Researcher: A lone phenylalanine sits in the mostly helical site on this target, the biofilm development protein YmgB/AriR from Cyanophyceae. The binder is a nanobody, and numbering runs sequentially along each chain.

Target: MAWLTPHKSGIAVQSLVEQIISTGQMSRKDHVQLTSAILSDQRITDGDRQQINRVFDYIQIGRLKLID

Starting nanobody: QVQLQESGGGLVAAGGSLRLSCAASGNTFGIYITGWYRQAPGKERELVASITSGGSTLYADSVKGRFTISRDNAKNTVYLAMASLKPEDTAVYYCAALQVTTVGGRPRFSSDGRYWGQGTQVTVSS

This is the structural model for those sequences.
């Protein structure tokens, strides 16, 4: 299938995930922004997928502090 | 598999209103977020609004105060109420949904869990 638009690879997803993991903090806005970025990202690598699922793991085990 | 069907697009005068609908069908369990995106000619697709299964919302700055996203869980439908429409809102509007599956009791994102509708045209005349 032809590529029709300039790349916006998973840069927004990658940077959001890195920030959340490094700070151990996630706001409700960050959560909606991350999930919206995942939805719209045309190209998510296997590495991005692993990091996204790492955020889900951190939430499940209580390693992220939810802030407002 | 999830199917998304948009409706409610059309031609409207500036200052007018429209309500877009995104009906989800098929295996809809686990839909985590649903969003509206738009693409105007010569521009990149952009997020307009999104809503999580828990009801949290996000809006693009350009539509805040004018557009409202909502959901009706009984109908598996997400709405975008569009008011005070401007010519710059002219675009094809797409519905998209992220479905998160569970593996061993743990939520998991996979690339197969993203779904897009066909799009509905909104044209706002000056």

Modeller: All structures and binding outcomes here are predicted, not measured. Each design is compared with the best design so far, initially the starting nanobody.

Researcher: What happens with I33Q, A97Y and R114I together?

Modeller: In CDR1, Ile33 rests on target Thr35 and Ser36. In CDR3, Ala97 grazes target Leu39, while Arg114 packs against that leucine and hydrogen-bonds to the target's Ile38 backbone. The combination is predicted to impair binding, and no reliable pose emerges. Isoleucine cannot make arginine's hydrogen bond, but any of the mutations could be responsible.

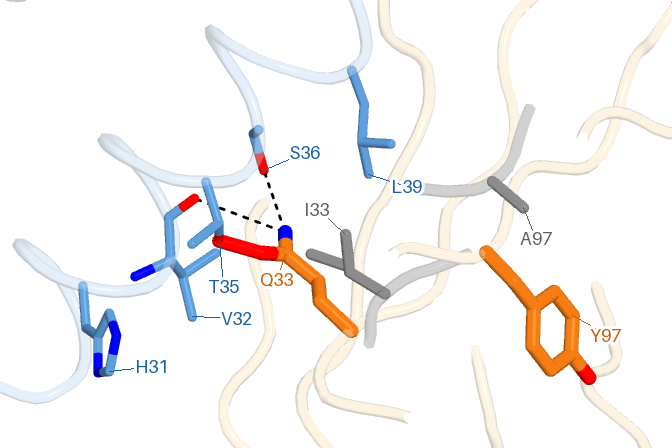
I33Q and A97Y near target Thr35, Ser36 and Leu39, with old side chains gray, new ones orange and target residues blue. Dashes in these pictures mark polar contacts in a single prediction; some don't hold up in repeat predictions, and the text doesn't count them.

Researcher: And I33L alone, at that contact with target Thr35 and Ser36?

Modeller: Predicted binding is about the same. Leucine keeps those contacts and reaches target Leu39, so a similar hydrophobic side chain seems to serve equally well. The starting design stays.

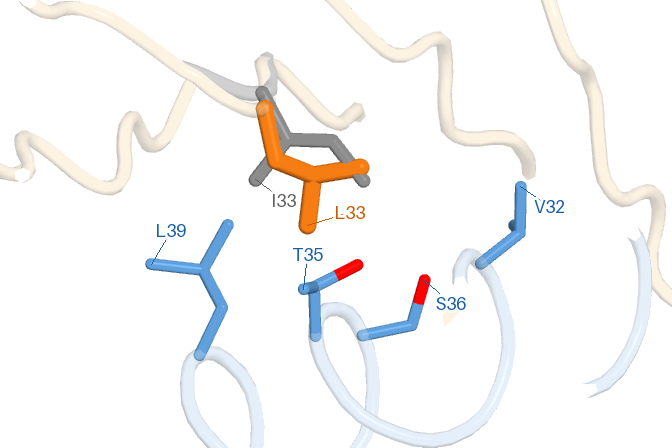
I33L beside target Thr35, Ser36 and Leu39.

Researcher: How about A96L, F109L and R114H, all in CDR3?

Modeller: Ala96 and Arg114 both touch target Leu39. Phe109 lies against target Ile38, Ile44, Arg49 and Phe56, and its backbone hydrogen-bonds to target Asn53. This is a poorer predicted binder, with no dependable placement. Losing the aromatic ring may matter, though this design cannot separate the causes.

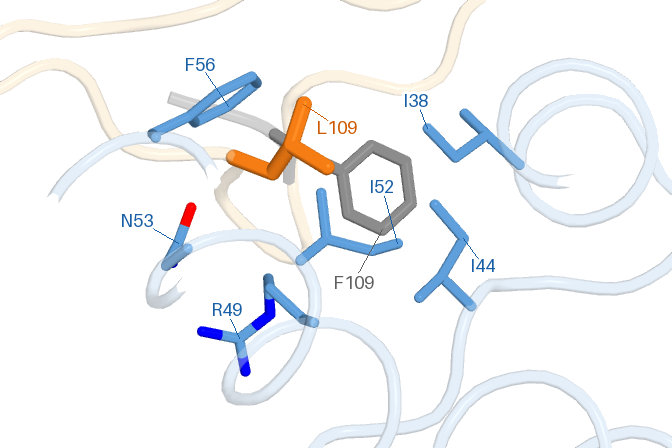
F109L among target Ile38, Ile44, Arg49 and Phe56.

Researcher: What about L98F, where the CDR3 leucine packs against target Ile38?

Modeller: Expected affinity is essentially unchanged. The ring contacts the same isoleucine, apparently trading one hydrophobic contact for another, and is not kept.

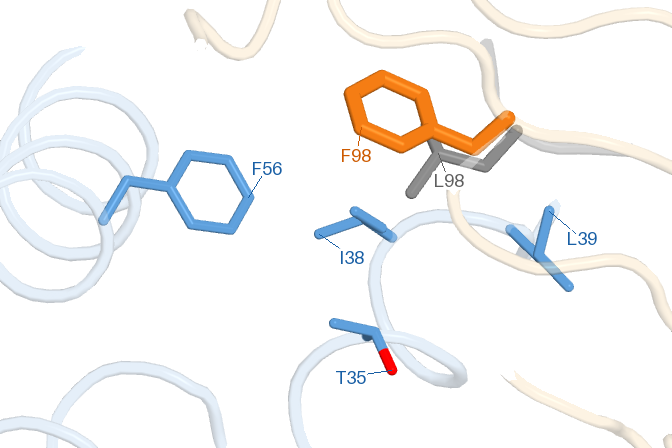
L98F near target Thr35, Ile38 and Leu39.

Researcher: In CDR2, Thr57 only brushes target Val32. What does T57I do?

Modeller: It leaves predicted binding roughly level. Isoleucine is just as peripheral, so its extra hydrophobic surface probably has little to cover. Threonine stays.

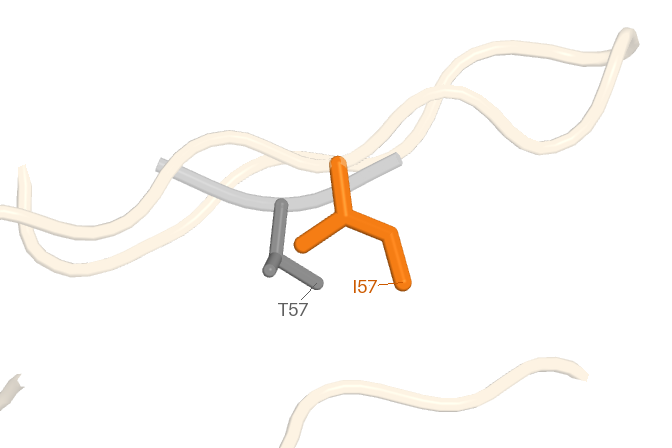
T57I, with no target residue close enough to be drawn.

Researcher: And S56E, next door?

Modeller: The nanobody's Ser56 also just grazes target Val32. The mutation is predicted to be neutral and is not adopted. Glutamate finds no lasting partner, and presumably stays in solvent.

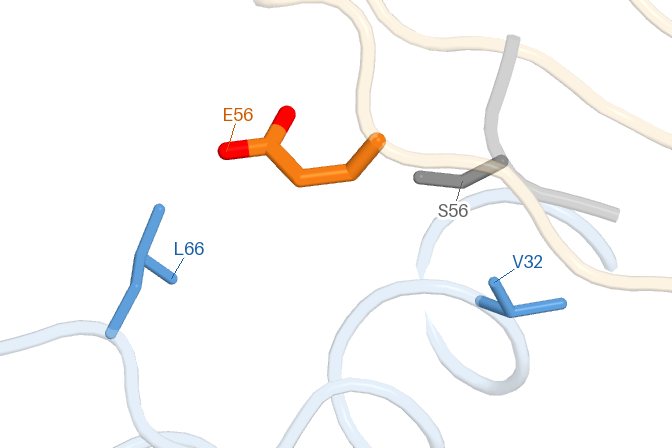
S56E with target Val32 and Leu66.

Researcher: What about T52E, also in CDR2?

Modeller: Thr52 likewise skims target Val32. Predicted stability hardly moves. Glutamate packs against target His31, and the nanobody's Leu47, Leu58 and Pro107 gain contacts with target Val32, Arg28 and Phe56, respectively. Why these bring no benefit is unclear, and the starting design remains the best design so far.

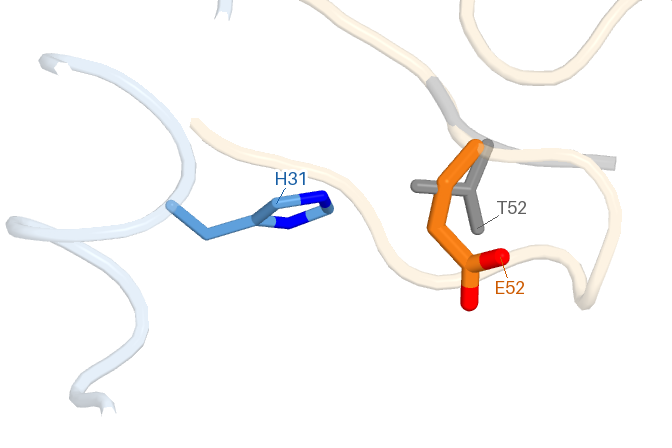
T52E beside target His31, with the old binder laid onto the new pose.

Researcher: What does F109N do alone?

Modeller: It replaces the ring lying among target Ile38, Ile44, Arg49 and Phe56. That is predicted to destabilize the complex, and the pose becomes uncertain. A small polar amide is probably a poor cover for this largely hydrophobic patch.

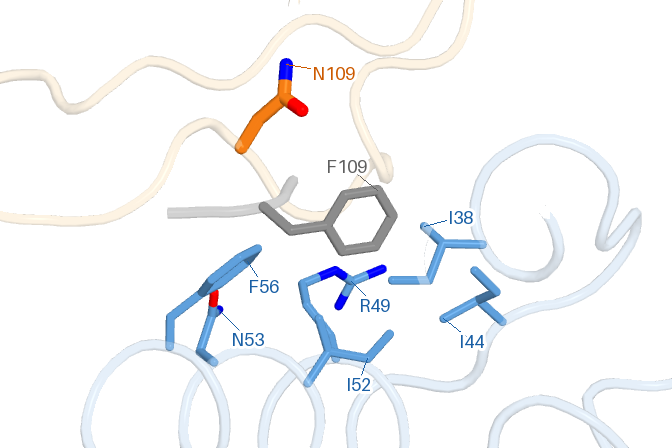
F109N laid onto the earlier pose, among target Ile38, Ile44, Ile52 and Phe56.

Researcher: And A96L alone, where alanine meets target Leu39?

Modeller: It is expected to reduce affinity, with no trustworthy pose. The methyl group likely fills the available room, leaving none for leucine. This mutation could by itself account for the earlier combination's result.

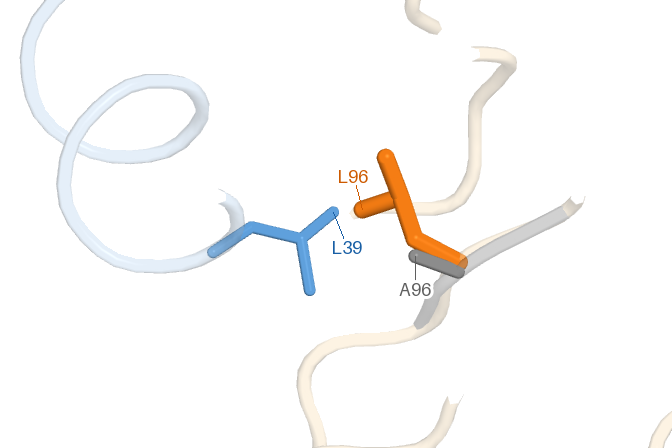
A96L laid onto the earlier pose, beside target Leu39.

Researcher: What about A97M, at the alanine that grazes the same target leucine?

Modeller: It is an equivalent predicted binder and is not kept. Methionine also only skims target Leu39, suggesting that this side chain points mostly away from the interface.

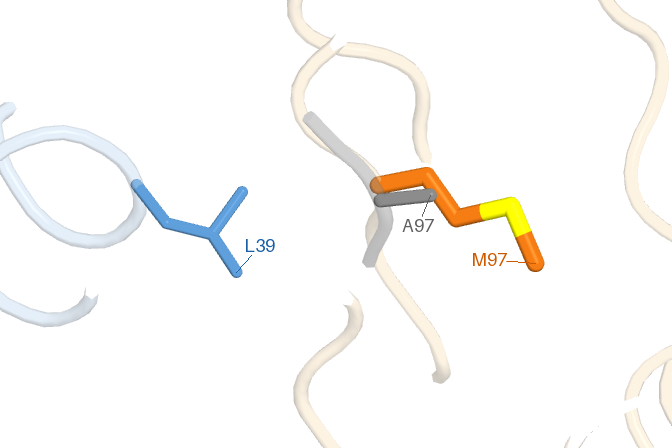
A97M near target Leu39.

Researcher: How does R108P fare in CDR3?

Modeller: Arg108 forms a salt bridge with target Asp57, packs against target Asn53 and hydrogen-bonds to its backbone. The mutation is predicted to impair binding, and the nanobody has no clear placement. Proline removes the charge and restricts the backbone next to Phe109, and either effect could matter.

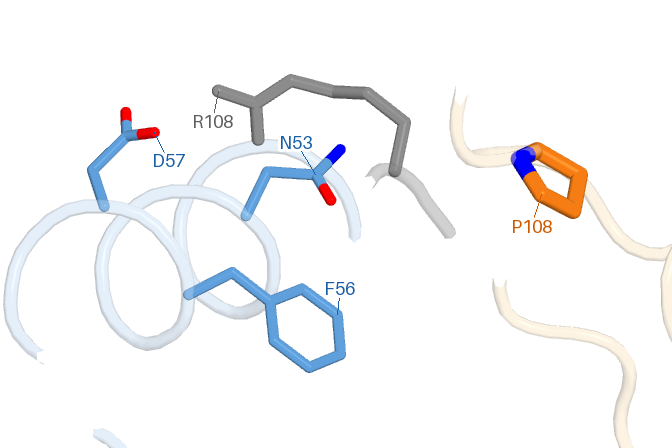
R108P laid onto the earlier pose, near target Asn53, Phe56 and Asp57.

Researcher: Next, G35R, A97P and L98Y together?

Modeller: The nanobody's Gly35 and Ala97 lightly touch target Leu39, and Leu98 contacts target Ile38. The set is predicted to destabilize the complex, leaving no credible pose. Arginine might crowd the interface, proline might distort the strand, or tyrosine might bury a hydroxyl; none is isolated.

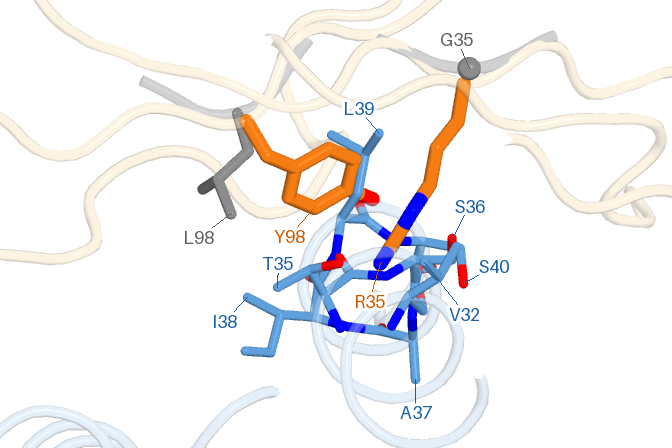
G35R and L98Y laid onto the earlier pose, near target Thr35, Ile38 and Leu39.

Researcher: What about L58F, A97G and R114F?

Modeller: In CDR2, Leu58 rests on target Val32 and Gln33. Ala97 is near target Leu39, and Arg114 bonds to the target's Ile38 backbone. The result is a poorer predicted binder whose position is unresolved. Every design replacing Arg114 has fared this way, but always with other mutations present.

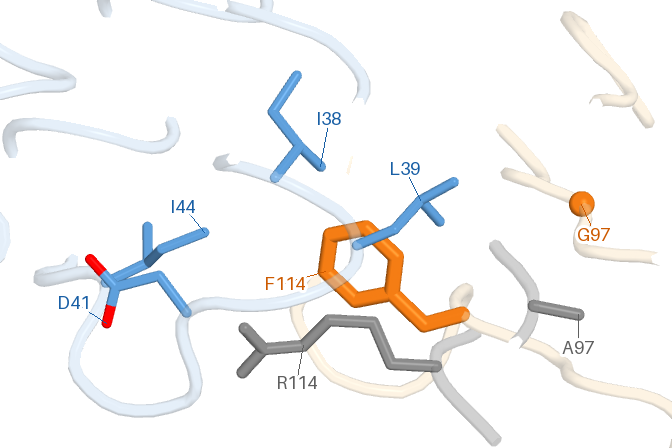
R114F and A97G near target Ile38, Leu39, Asp41 and Ile44.

Researcher: And I33R, A96L and R108Y?

Modeller: These alter the contacts with target Thr35 and Ser36, with Leu39, and with Asn53 and Asp57, respectively. They are expected to reduce affinity, and no convincing pose forms. A96L does that alone, so little can be inferred about the others.

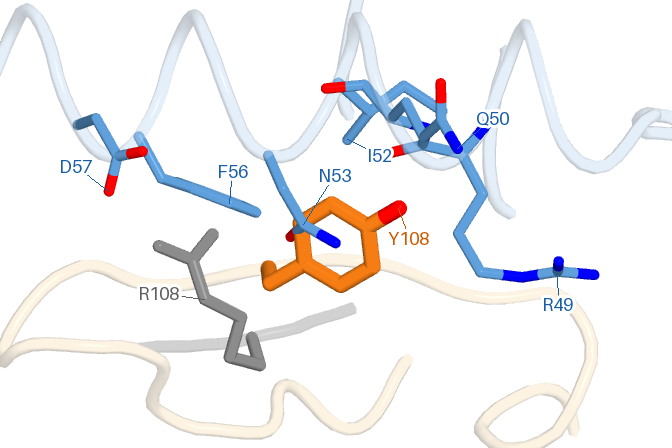
R108Y laid onto the earlier pose, near target Asn53, Phe56 and Asp57.

Researcher: What happens with T57I, T101P and F109W?

Modeller: Thr57 brushes target Val32, Thr101 in CDR3 has no steady contact, and Phe109 covers the hydrophobic patch. Together they are predicted to improve binding greatly, making this the best design so far.

Tryptophan keeps the ring's contacts and adds target Ile52. The Ile57 backbone hydrogen-bonds to target Arg28, and framework Tyr37 and Leu47 gain contacts with target Ser36 and Val32, respectively. Arg108 loses its salt bridge, so that pairing appears dispensable. Pro101 has no steady partner but may stiffen the loop. No single mutation can be credited.

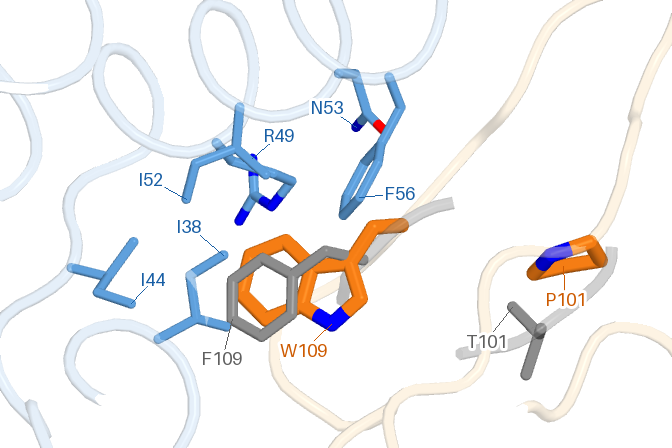
F109W and T101P with target Ile38, Ile44, Ile52 and Phe56.

Researcher: From there, what does W109F do, swapping that tryptophan on the patch back?

Modeller: It is expected to enhance affinity, and becomes the best design so far. Phenylalanine touches the same residues, including target Ile52, so the contacts don't explain the difference. The earlier gain evidently needs no tryptophan. Since T57I alone was neutral, it likely comes from Pro101, alone or with Ile57. Both carry forward.

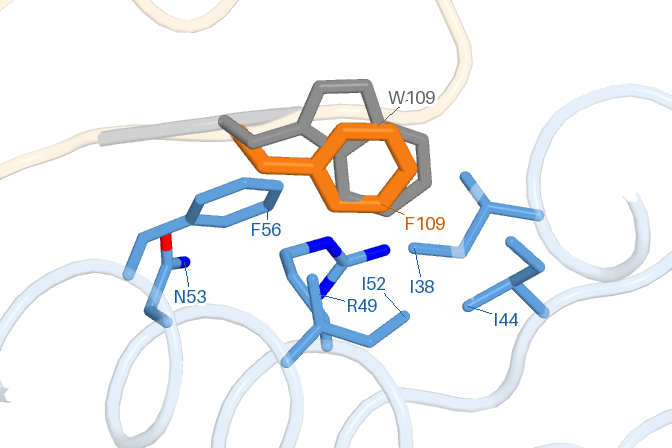
W109F among target Ile38, Ile44, Ile52 and Phe56.

Researcher: What about V100L, where the CDR3 valine touches target Phe56?

Modeller: It is a much poorer predicted binder. Leucine still meets that ring, but the nanobody's Tyr37, Leu47 and Leu58 lose packing against target Ser36, Val32 and Arg28, respectively. The longer side chain may shift the whole nanobody, so valine stays.

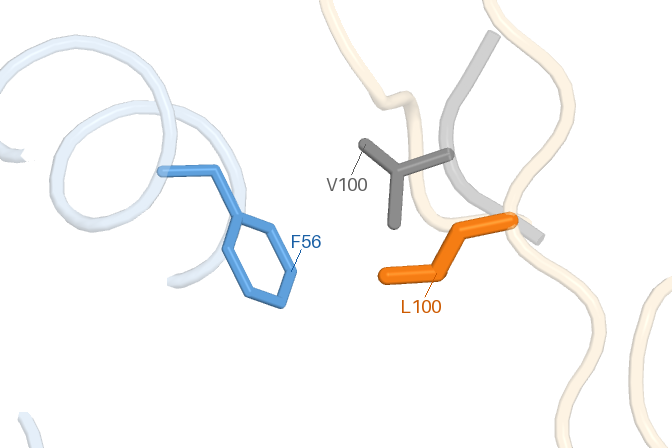
V100L beside target Phe56.

Researcher: And L98F in this background?

Modeller: Leu98 now packs against target Thr35, Ile38 and Leu39. The mutation is predicted to destabilize the complex substantially. The ring adds target Phe56, and Arg114 gains backbone hydrogen bonds. However, the nanobody's Tyr32 loses target Phe56, Ile33 loses target Thr35, and Tyr37 loses its hydrogen bond to target Ser36. Bulk that the starting design tolerated seems to displace neighbours in this fit. Leucine stays.

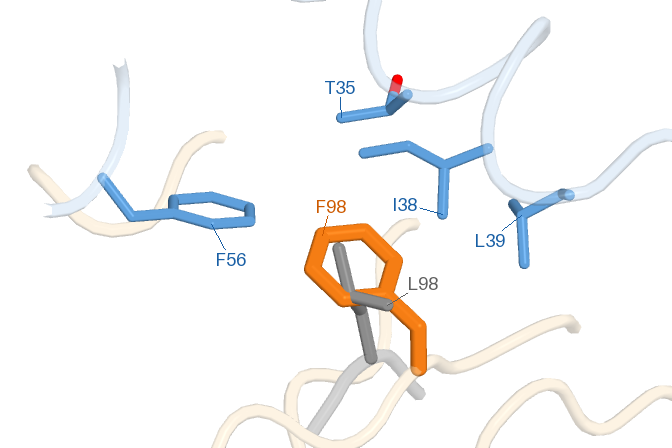
L98F among target Thr35, Ile38, Leu39 and Phe56.

Researcher: What about T52E here, with the threonine now grazing target His31?

Modeller: It is predicted to stabilize the complex and is kept. Glutamate packs against the histidine and also hydrogen-bonds to it. That bond was absent when this mutation was neutral, so the adjusted pose may align the carboxylate better.

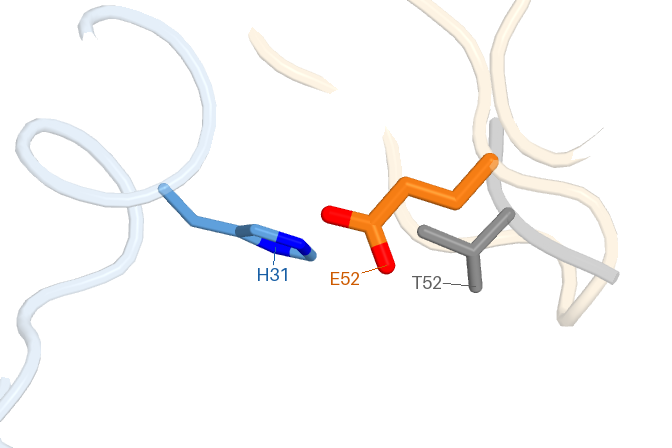
T52E beside target His31.

Researcher: Which design is best overall?

Modeller: That last one, carrying T52E, T57I and T101P. It is a far better predicted binder than the start, with a confidently modelled interface.

Final nanobody: QVQLQESGGGLVAAGGSLRLSCAASGNTFGIYITGWYRQAPGKERELVASIESGGSILYADSVKGRFTISRDNAKNTVYLAMASLKPEDTAVYYCAALQVPTVGGRPRFSSDGRYWGQGTQVTVSS

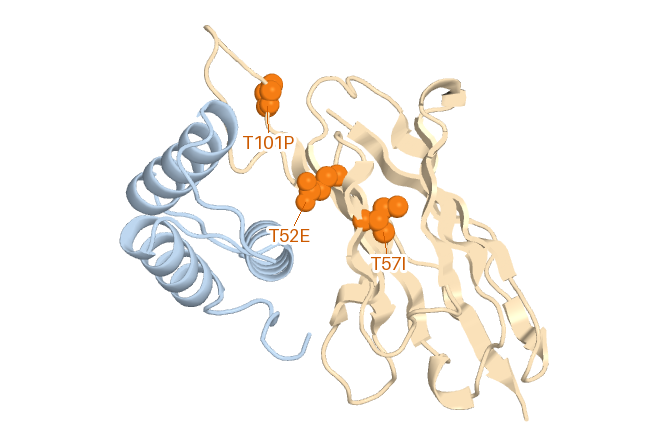
The final complex, with the target pale blue, the binder pale orange and side chains that differ from the start as orange spheres.

Researcher: What does this target want from a binder?

Modeller: The predictions favor well-fitted hydrophobic side chains bordered by polar contacts. The target's patch around Ile38, Ile44, Ile52 and Phe56 takes an aromatic at nanobody position 109, preferably phenylalanine. Target Leu39 is met by the small Ala96, Leu98 and framework Tyr37, while Val100 suits target Phe56.

Around these, the nanobody's Glu52 and Tyr32 hydrogen-bond to target His31, Arg106 pairs with target Asp57, and Arg114 bonds to the target's backbone. Pro101 with Ile57 is favored, perhaps through loop shape.

The predictions argue against asparagine at nanobody position 109, proline at 108, and extra bulk at 96, 100 or, in the improved fit, 98. Added contacts alone do not ensure better predicted binding, and a mutation that is neutral in one background can help or harm in another.